User: A methionine on a helix of the target, a DUF2478 domain-containing protein, lies where both helices of my 67-residue minibinder meet its surface.

Target sequence: MSAQPIAAIFYPPESDPTPVLAQFVRALQARGVSLAGAIQHDTGPRATCTMELELLPSGRRMPMSQYLGSGSTSCRLDPAAMAEAAITVQAAIANGAELAVFNKFGSQEALGDGLRDEMAASVMAGVPLITAVGERFLDAWTEFTGGDYDRLSCSAEAALAWWDAFNTPD

Starting binder: GESFKEHVLRINGEMLARKAKAMQELIETGVPLTGAEQKAKEKLARNIELHAFYKRGFEKEVAAAAQ

Modelled complex:
């Protein structure tokens, strides 16, 4: 059993990986692991876009909102905030983060937007990464990774086991 | 096939080329970029440089391993 440098928490539509990633991040920060990336926090119902993106390692929070216009219901950062988040994440990767944690590979990433460039930067820099992937984005995720990743159940325990195995090769 | 890093390098390079073409087309309209579009242009330029940096690093790794 070898750990791949990419792990994906797979979750069905009725599950929520958001608290799992938050728990995982806090456990690793408590161990002194240097992190890059961004994780989501829900502060209320998703229908009202009551959520924030936390940038790592600083802990800075950026509120998300429903995109106005053509009837989209997705919550996202505005374009200027997204550009700023991307720069921040890239800087942490370049500064030698041990692990990059991203909230999800979702519709924006499948289309080549969101934080996909930053996930690619992590791979290219040799920084392992973990994210959550919903069922409907599996094909795009497989295209992005070439199929070389560890699939994890949706629990902080599974994510921690992956991290431990990655850091004790053999 | 491709190594994992080779795969991501190729896919990322293709994505950046597509984004660069779209940005060039936008500039060619002659309409001044919005603040958000200007930040996206700057991010794209940075990502292109970063991609080239990592690609050169990978090529050095491959060359060293072939010795």
């Amino acid at each position: 059993m070898s750990a791949q440098p990419i792990a994906a928490i797979f979750y069905p539509p009725e599950s929520d990986p958001t608290p799992v990633l938050a728990q995982f991040v806090r456990a690793l920060q408590a161990r002194g692991v240097s992190l890059a990336g961004a994780i989501q926090h829900d502060t209320g119902p998703r229908a009202t876009c009551t959520m924030e993106l936390e940038l790592l390692p600083s802990g800075r929070r950026m509120p998300m909102s429903q995109y106005l216009g053509s009837g989209s219901t997705s919550c996202r950062l505005d374009p200027a905030a997204m550009a700023e988040a991307a720069i921040t994440v890239q800087a942490a990767i370049a500064n030698g983060a041990e692990l990059a944690v991203f909230n999800k590979f979702g519709s924006q990433e499948a289309l080549g937007d969101g934080l996909r460039d930053e996930m690619a930067a992590s791979v290219m820099a040799g920084v392992p990464l973990i994210t959550a992937v919903g069922e409907r984005f599996l094909d795009a995720w497989t295209e992005f990774t070439g199929g070389d990743y560890d699939r994890l159940s949706c629990s902080a325990e599974a994510a921690l086991a992956w991290w431990d195995a990655f850091n004790t090769p053999d | 096939g491709e190594s994992f890093k080779e795969h991501v390098l190729r896919i990322n390079g293709e994505m950046l080329a597509r984004k660069a073409k779209a940005m060039q087309e936008l500039i060619e309209t002659g309409v001044p970029l919005t603040g958000a579009e200007q930040k996206a242009k700057e991010k794209l330029a940075r990502n292109i440089e970063l991609h080239a940096f990592y690609k050169r690093g990978f090529e050095k790794e491959v060359a060293a391993a072939a010795q």

How do the two fit together?

Reply: That residue is target Met124, contacted by Lys5, Leu9 and Asn12 on binder helix 1 and Tyr54 on helix 2. Nearby, the target offers nonpolar Ala120 and Val123, then acidic Asp117 and Glu118. All structures and binding effects here are computed predictions, and none is measured. Each trial is compared with the parent, the best design so far.

User: What does K5E do?

Reply: Binder Lys5 rests against target Met124. The replacement is predicted to impair binding, so the start remains the parent. The variant cannot be placed reliably on the target, but glutamate may cover the methionine less well than lysine's longer hydrocarbon stem.

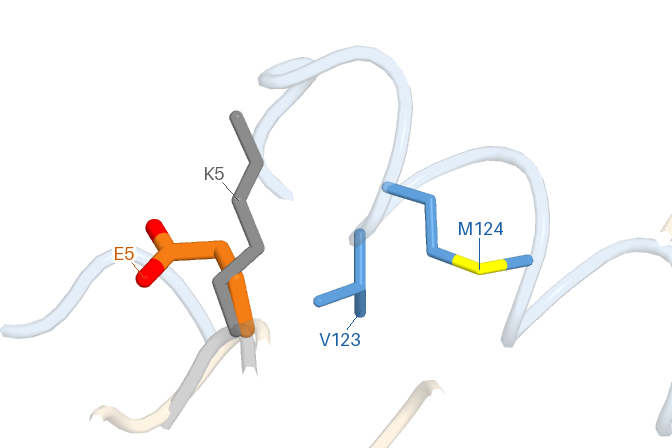
K5E beside target Val123 and Met124, with the old side chain gray, the new one orange and target residues blue. In every panel, a dashed line is a polar contact in that particular model; some don't hold up in repeat predictions, and the text doesn't count them.

User: What about H7F/Y54W?

Reply: Binder His7 hydrogen-bonds to the target backbone at Glu143, Phe144 and Gly146, while binder Tyr54 lies on target Met124 and Ala125. Predicted affinity decreases, and the pair is dropped. No dependable pose emerges. Phenylalanine cannot make histidine's hydrogen bonds, though the bulkier tryptophan could also be responsible.

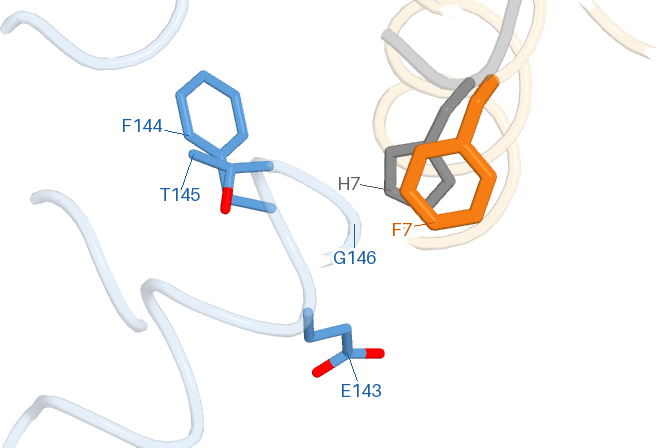
H7F with target Glu143, Phe144, Thr145 and Gly146.

User: And R18M/R46P?

Reply: Binder Arg18, on helix 1, has no lasting target contact, and Arg46, on helix 2, only grazes target Ile87 and Gln90. Predicted binding is reduced, so neither replacement stays. The variant's placement is uncertain. Proline may disrupt helix 2, but its effect is not separated from that of R18M.

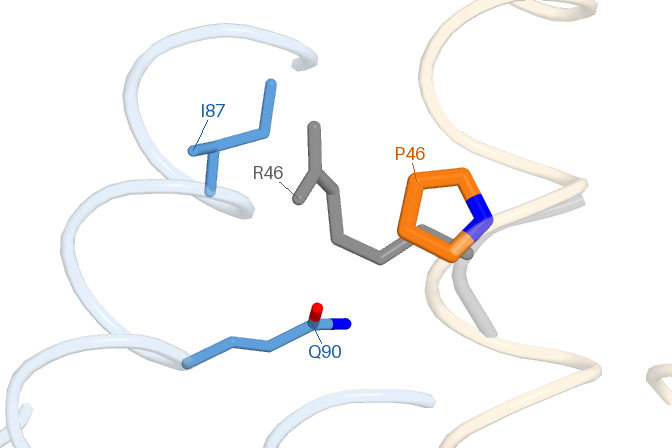
R46P near target Ile87 and Gln90, with the variant laid onto the parent's pose.

User: How does M15Q/H51F fare?

Reply: Binder Met15 packs against target Gly112 and Arg116, and binder His51 brushes target Met124. The modelled interface deteriorates, and the parent stands. Without a trustworthy pose the cause is unclear, although trading methionine's nonpolar packing for a polar amide is one possibility.

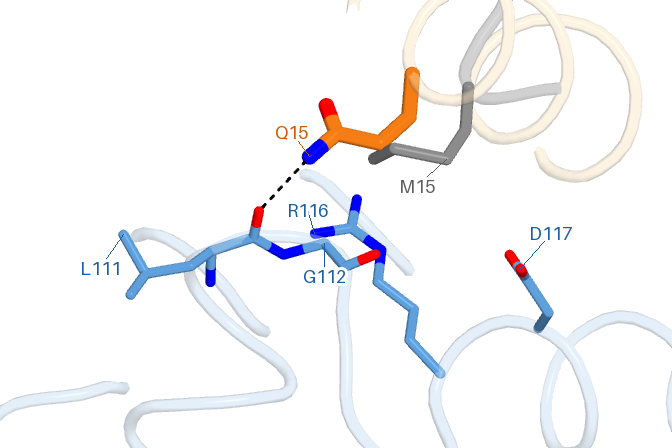
M15Q with target Leu111, Gly112, Arg116 and Asp117.

User: What happens with Y54F alone?

Reply: Binder Tyr54 sits on target Met124 and Ala125. Removing its hydroxyl is predicted to diminish binding, so tyrosine stays. The variant has no convincing pose. The hydroxyl seems to matter, but the parent's contacts do not show why.

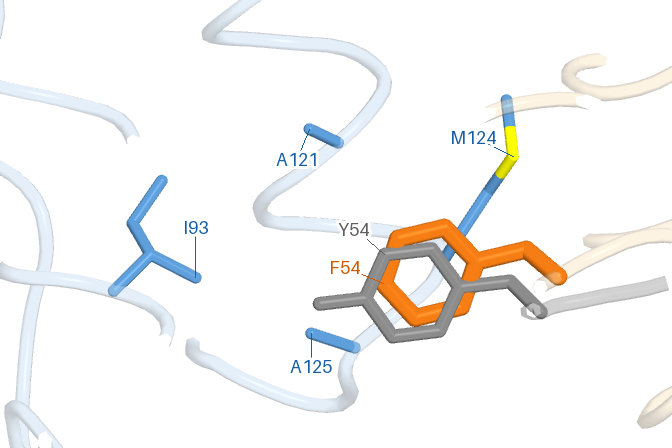
Y54F among target Ile93, Ala121, Met124 and Ala125.

User: What about F4L?

Reply: Binder Phe4, near the beginning of helix 1, touches target Pro5, Ile6, Val123, Thr145 and Asp148. Predicted affinity increases greatly, and this variant becomes the parent. Leu4 packs against target Ile6 and Val123. On helix 2, binder Arg46 now settles on target Ile87, and binder Tyr54 reaches target Ala121. The rigid ring may have been too bulky here, with a slimmer side chain letting the whole binder seat better.

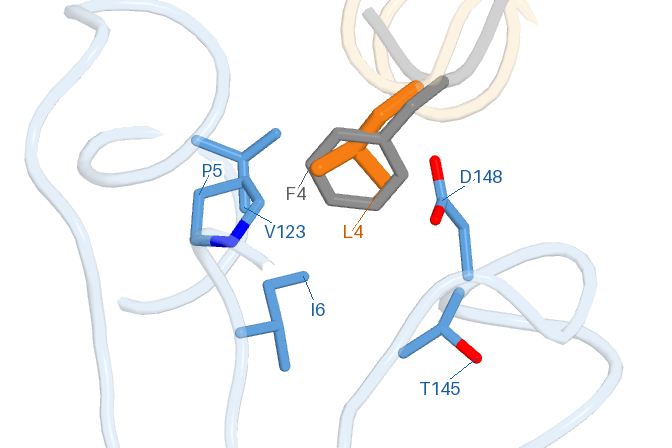
F4L with target Pro5, Ile6, Val123, Thr145 and Asp148.

User: And L4F/V8D?

Reply: Binder Leu4 contacts target Ile6 and Val123, and binder Val8, a turn along, contacts target Ala120 and Val123. The modelled interface deteriorates sharply, so both replacements are discarded. No reliable pose is found. Restoring phenylalanine presumably undoes the previous gain, and aspartate may add the cost of burying a charge against nonpolar side chains.

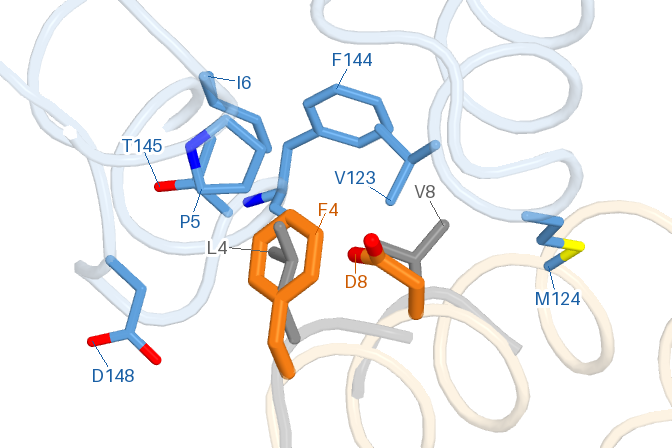
L4F/V8D with target residues including Ile6, Val123, Met124 and Phe144.

User: What does I11V/K39I do?

Reply: Binder Ile11 skims target Arg116 and Glu143, while binder Lys39, on helix 2, has no stable contact in this parent. The pair is predicted to improve binding and is carried forward. Val11 remains marginal, Ile39 packs against target Pro79 and Ala80, and binder His7 loses its bond to the target Phe144 backbone. The new nonpolar contact is a plausible cause, though this trial cannot apportion credit.

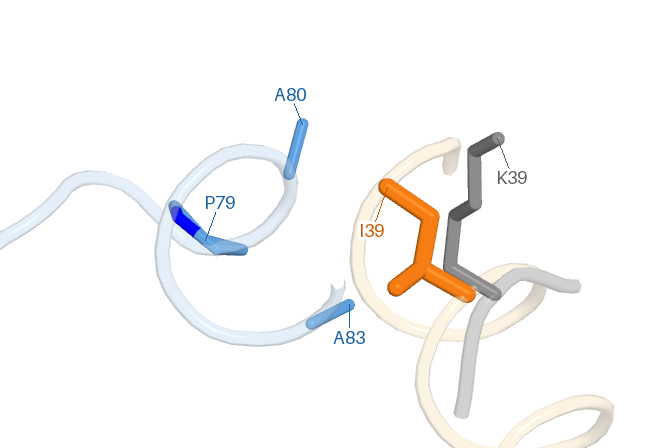
K39I beside target Pro79, Ala80 and Ala83.

User: How about H7R/V11Y?

Reply: Binder His7 bonds to the backbone of target Glu143 and Gly146, and binder Val11 lightly touches target Arg116 and Glu143. Predicted affinity decreases steeply, and the parent is retained. Arg7 keeps the Glu143 bond but not the one to Gly146, while Tyr11 presses on target Arg116, Glu143 and Phe144. Contacts shift elsewhere too: target Gln90, for instance, bonds to binder Tyr54 instead of Asn47. The larger side chains may push helix 1 out of its preferred position.

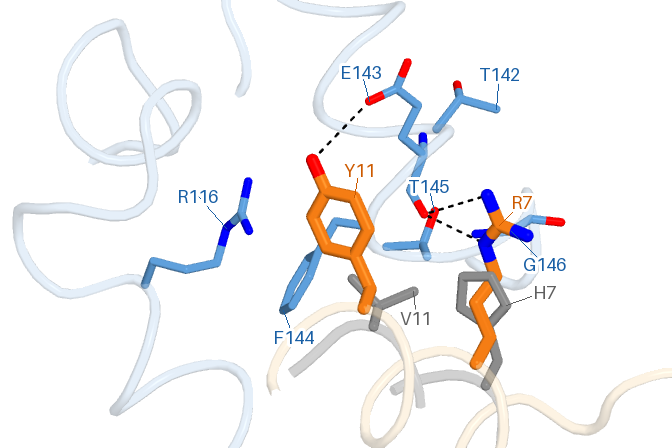
H7R/V11Y with target Arg116 and the stretch from Thr142 to Gly146.

User: What about L4V?

Reply: In this parent, binder Leu4 lies against target Ile6, Val123 and Asp148. Predicted binding is essentially unchanged, and leucine stays. Val4 keeps target Ile6 and Asp148 but no longer reaches Val123, suggesting that this particular contact is dispensable.

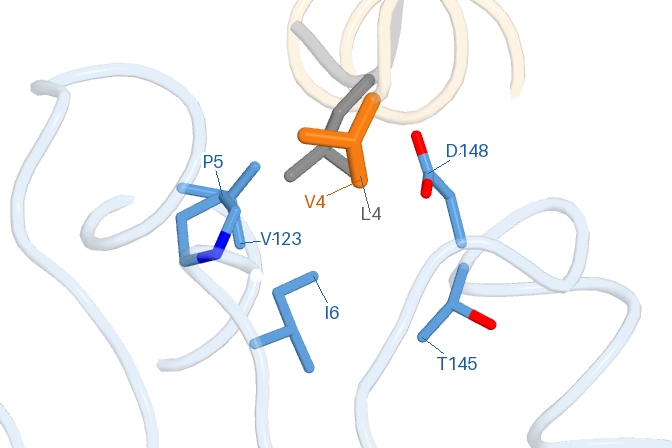
L4V with target Pro5, Ile6, Val123, Thr145 and Asp148.

User: And K43Y?

Reply: Binder Lys43, on helix 2, makes only glancing contact with target Ala86, Gly114, Asp117 and Glu118. Predicted affinity holds about level, so the replacement is not adopted. Tyr43 packs on target Ala86 and hydrogen-bonds to Gln90 and Glu118. Those bonds may merely repay the cost of taking polar groups away from water.

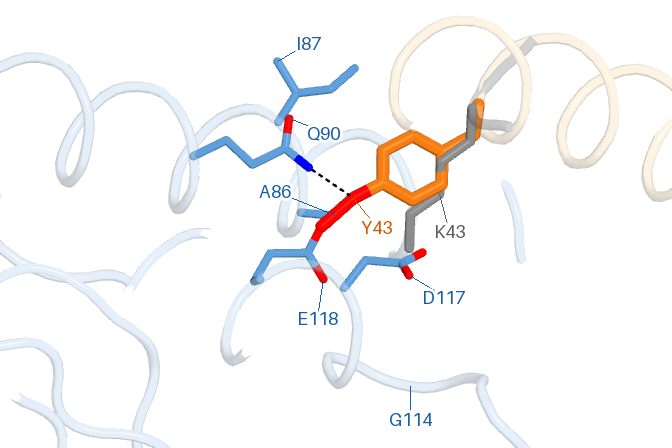
K43Y with target residues including Ala86, Gln90 and Glu118.

User: What comes of V11W/N47Y?

Reply: Binder Val11 just reaches target Arg116 and Glu143, while binder Asn47, on helix 2, hydrogen-bonds to target Gln90 and Asp117. The pair is predicted to impair binding severely and is dropped. Trp11 lies on target Arg116 and Phe144, and Tyr47 trades the asparagine's bonds for one to target Glu118. Binder His7 regains its bond to the target Phe144 backbone. Crowding at position 11 would fit the H7R/V11Y result, but either replacement could be at fault.

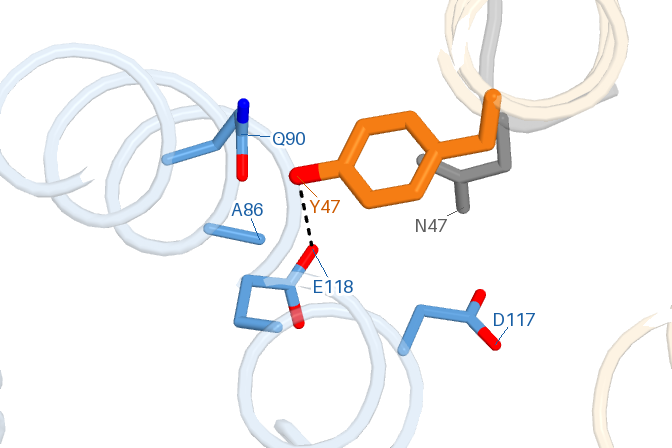
N47Y, from the paired trial, with target Ala86, Gln90, Asp117 and Glu118.

User: What does N47Y do by itself?

Reply: It again removes binder Asn47, with its bonds to target Gln90 and Asp117. Predicted binding is about the same, and asparagine remains. Tyr47 packs against target Asp117 and Glu118 and bonds to the latter, apparently an even exchange. That points to Trp11, alone or in combination, as the cause of the previous loss.

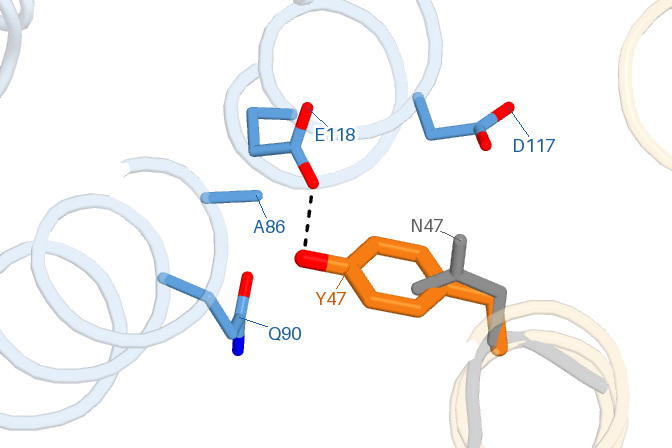
N47Y alone, with target Ala86, Gln90, Asp117 and Glu118.

User: How does N12W fare?

Reply: Binder Asn12 rests on target Ala120 and Met124. The modelled interface improves, making this the new parent. Trp12 spreads across target Asp117, Ala120, Ala121 and Met124 and hydrogen-bonds to Asp117. The small alanines probably leave room for a broad ring, whose NH can reach the acid.

Elsewhere, binder Lys5 gains a bond to the target Met124 backbone, binder Lys19 moves its salt bridge from target Asp117 to Asp113, and binder Tyr54 takes over from Asn47 in bonding to target Gln90.

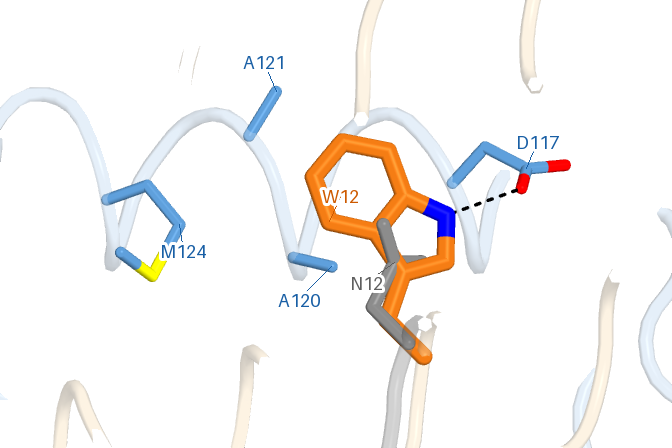
N12W with target Asp117, Ala120, Ala121 and Met124.

User: What about L4F/N47T?

Reply: Binder Leu4 touches target Ile6, Val123 and Asp148, and binder Asn47 bonds to target Asp117. Predicted binding is reduced, so the parent stands. Phe4 adds contact with target Pro5, Thr47 touches target Asp117 without the hydrogen bond, and binder Tyr54 loses its bond to target Gln90. The result fits the earlier preference against phenylalanine, though threonine may contribute.

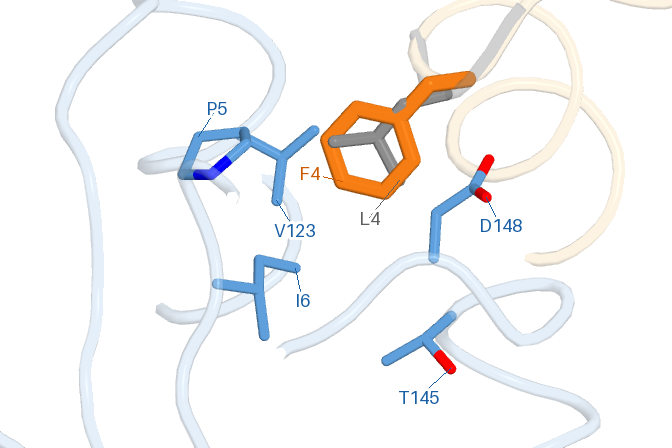
L4F with target Pro5, Ile6, Val123, Thr145 and Asp148.

User: And W12F?

Reply: Binder Trp12 covers target Ala120, Ala121 and Met124 and bonds to Asp117. Predicted affinity decreases, and tryptophan is kept. Phe12 still packs there, but lacks the hydrogen bond and the Ala121 contact. Binder Lys5 also loses its backbone bond, and binder Lys19 returns to target Asp117. Tryptophan's size, its NH, or both seem to add something beyond a plain aromatic ring.

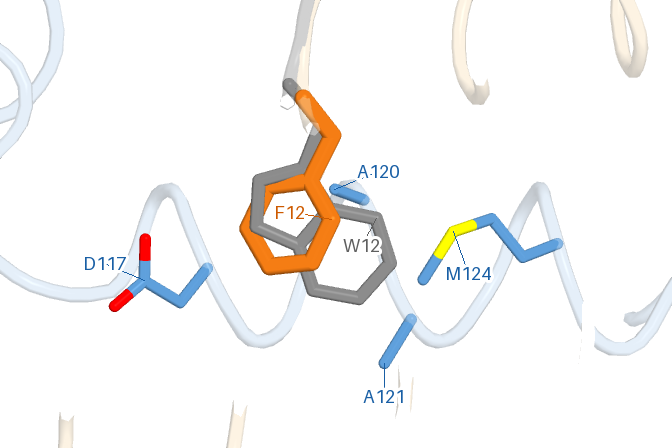
W12F with target Asp117, Ala120, Ala121 and Met124.

User: What does W12V do?

Reply: It removes the same binder ring from the target helix between Asp117 and Met124. This is predicted to diminish binding greatly, and it is not kept. Val12 scarcely reaches target Asp117, Ala120 and Phe144. Binder Leu4 loses target Asp148, and binder Phe58 loses target Met124. A short, branched side chain probably leaves this surface uncovered, so being nonpolar is not enough.

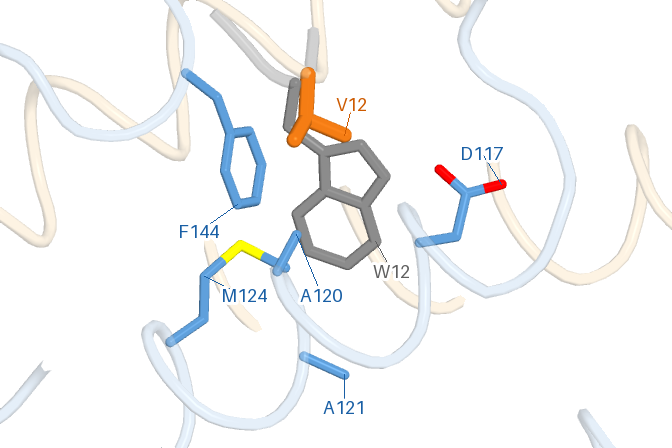
W12V with target Asp117, Ala120, Ala121, Met124 and Phe144.

User: How about V11I?

Reply: Binder Val11 grazes target Arg116, Glu143 and Phe144. The modelled interface is about as good as before, and valine stays. Ile11 makes the same faint contacts. Since this reversal matters so little, K39I probably supplies the gain from I11V/K39I, although the parent has changed in between.

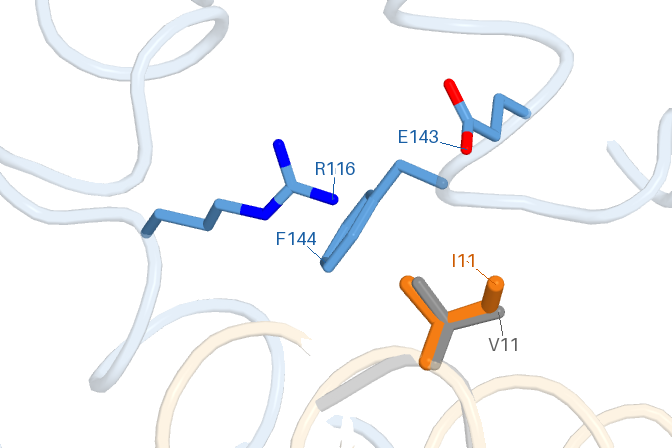
V11I beside target Arg116, Glu143 and Phe144.

User: And L4K?

Reply: Binder Leu4 packs against target Ile6, Val123 and Asp148. Predicted binding is effectively unchanged, so leucine remains. Lys4 keeps those contacts, adding a salt bridge to target Asp148 and a hydrogen bond to the target Gln4 backbone. Its flexible stem likely stands in for leucine, while polar contacts near solvent bring little net gain.

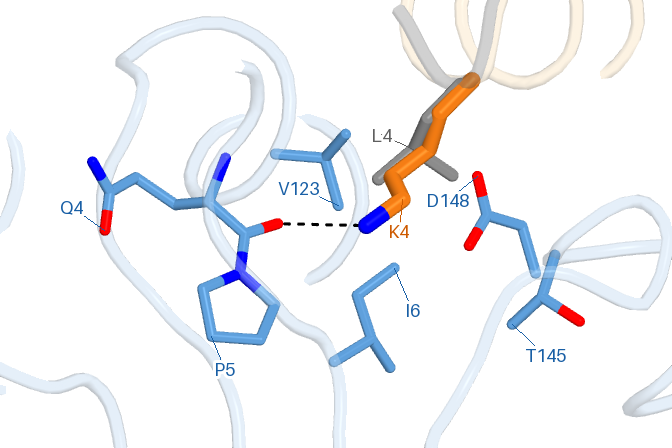
L4K with target residues including Gln4, Ile6, Val123 and Asp148.

User: Which design comes out best, and what does this target want?

Reply: The best carries F4L/I11V/N12W/K39I. Its interface is modelled with confidence, and predicted binding is greatly improved over the start.

Final binder: GESLKEHVLRVWGEMLARKAKAMQELIETGVPLTGAEQIAKEKLARNIELHAFYKRGFEKEVAAAAQ

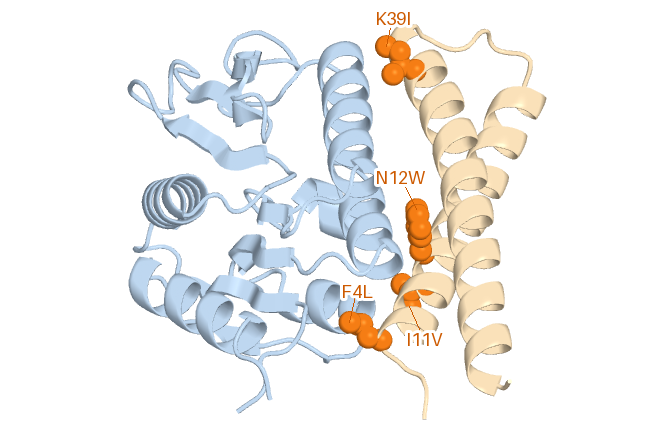
The whole final complex, with the target pale blue, the binder pale orange and side chains that differ from the start as orange spheres.

The predictions favor tryptophan at binder position 12, covering target Ala120, Ala121 and Met124 while bonding to Asp117. At position 4 they favor a nonaromatic side chain against target Ile6: leucine, with valine or lysine doing about as well. Binder Lys5 and Tyr54, both on target Met124, are preferred over glutamate and phenylalanine respectively.

With less direct support, they favor isoleucine at binder position 39 against target Pro79 and Ala80, a small nonpolar residue at 8, methionine at 15, and histidine at 7 to bond with the target backbone. Binder positions 43 and 47 each tolerate tyrosine without benefit.

They disfavor phenylalanine at binder position 4 and a short side chain at 12. Large aromatics at 11, aspartate at 8 and proline within helix 2 also look best avoided, though each appears only in paired replacements. Extra contacts alone do not reliably raise predicted affinity, and bulk seems to help only where the target has room for it.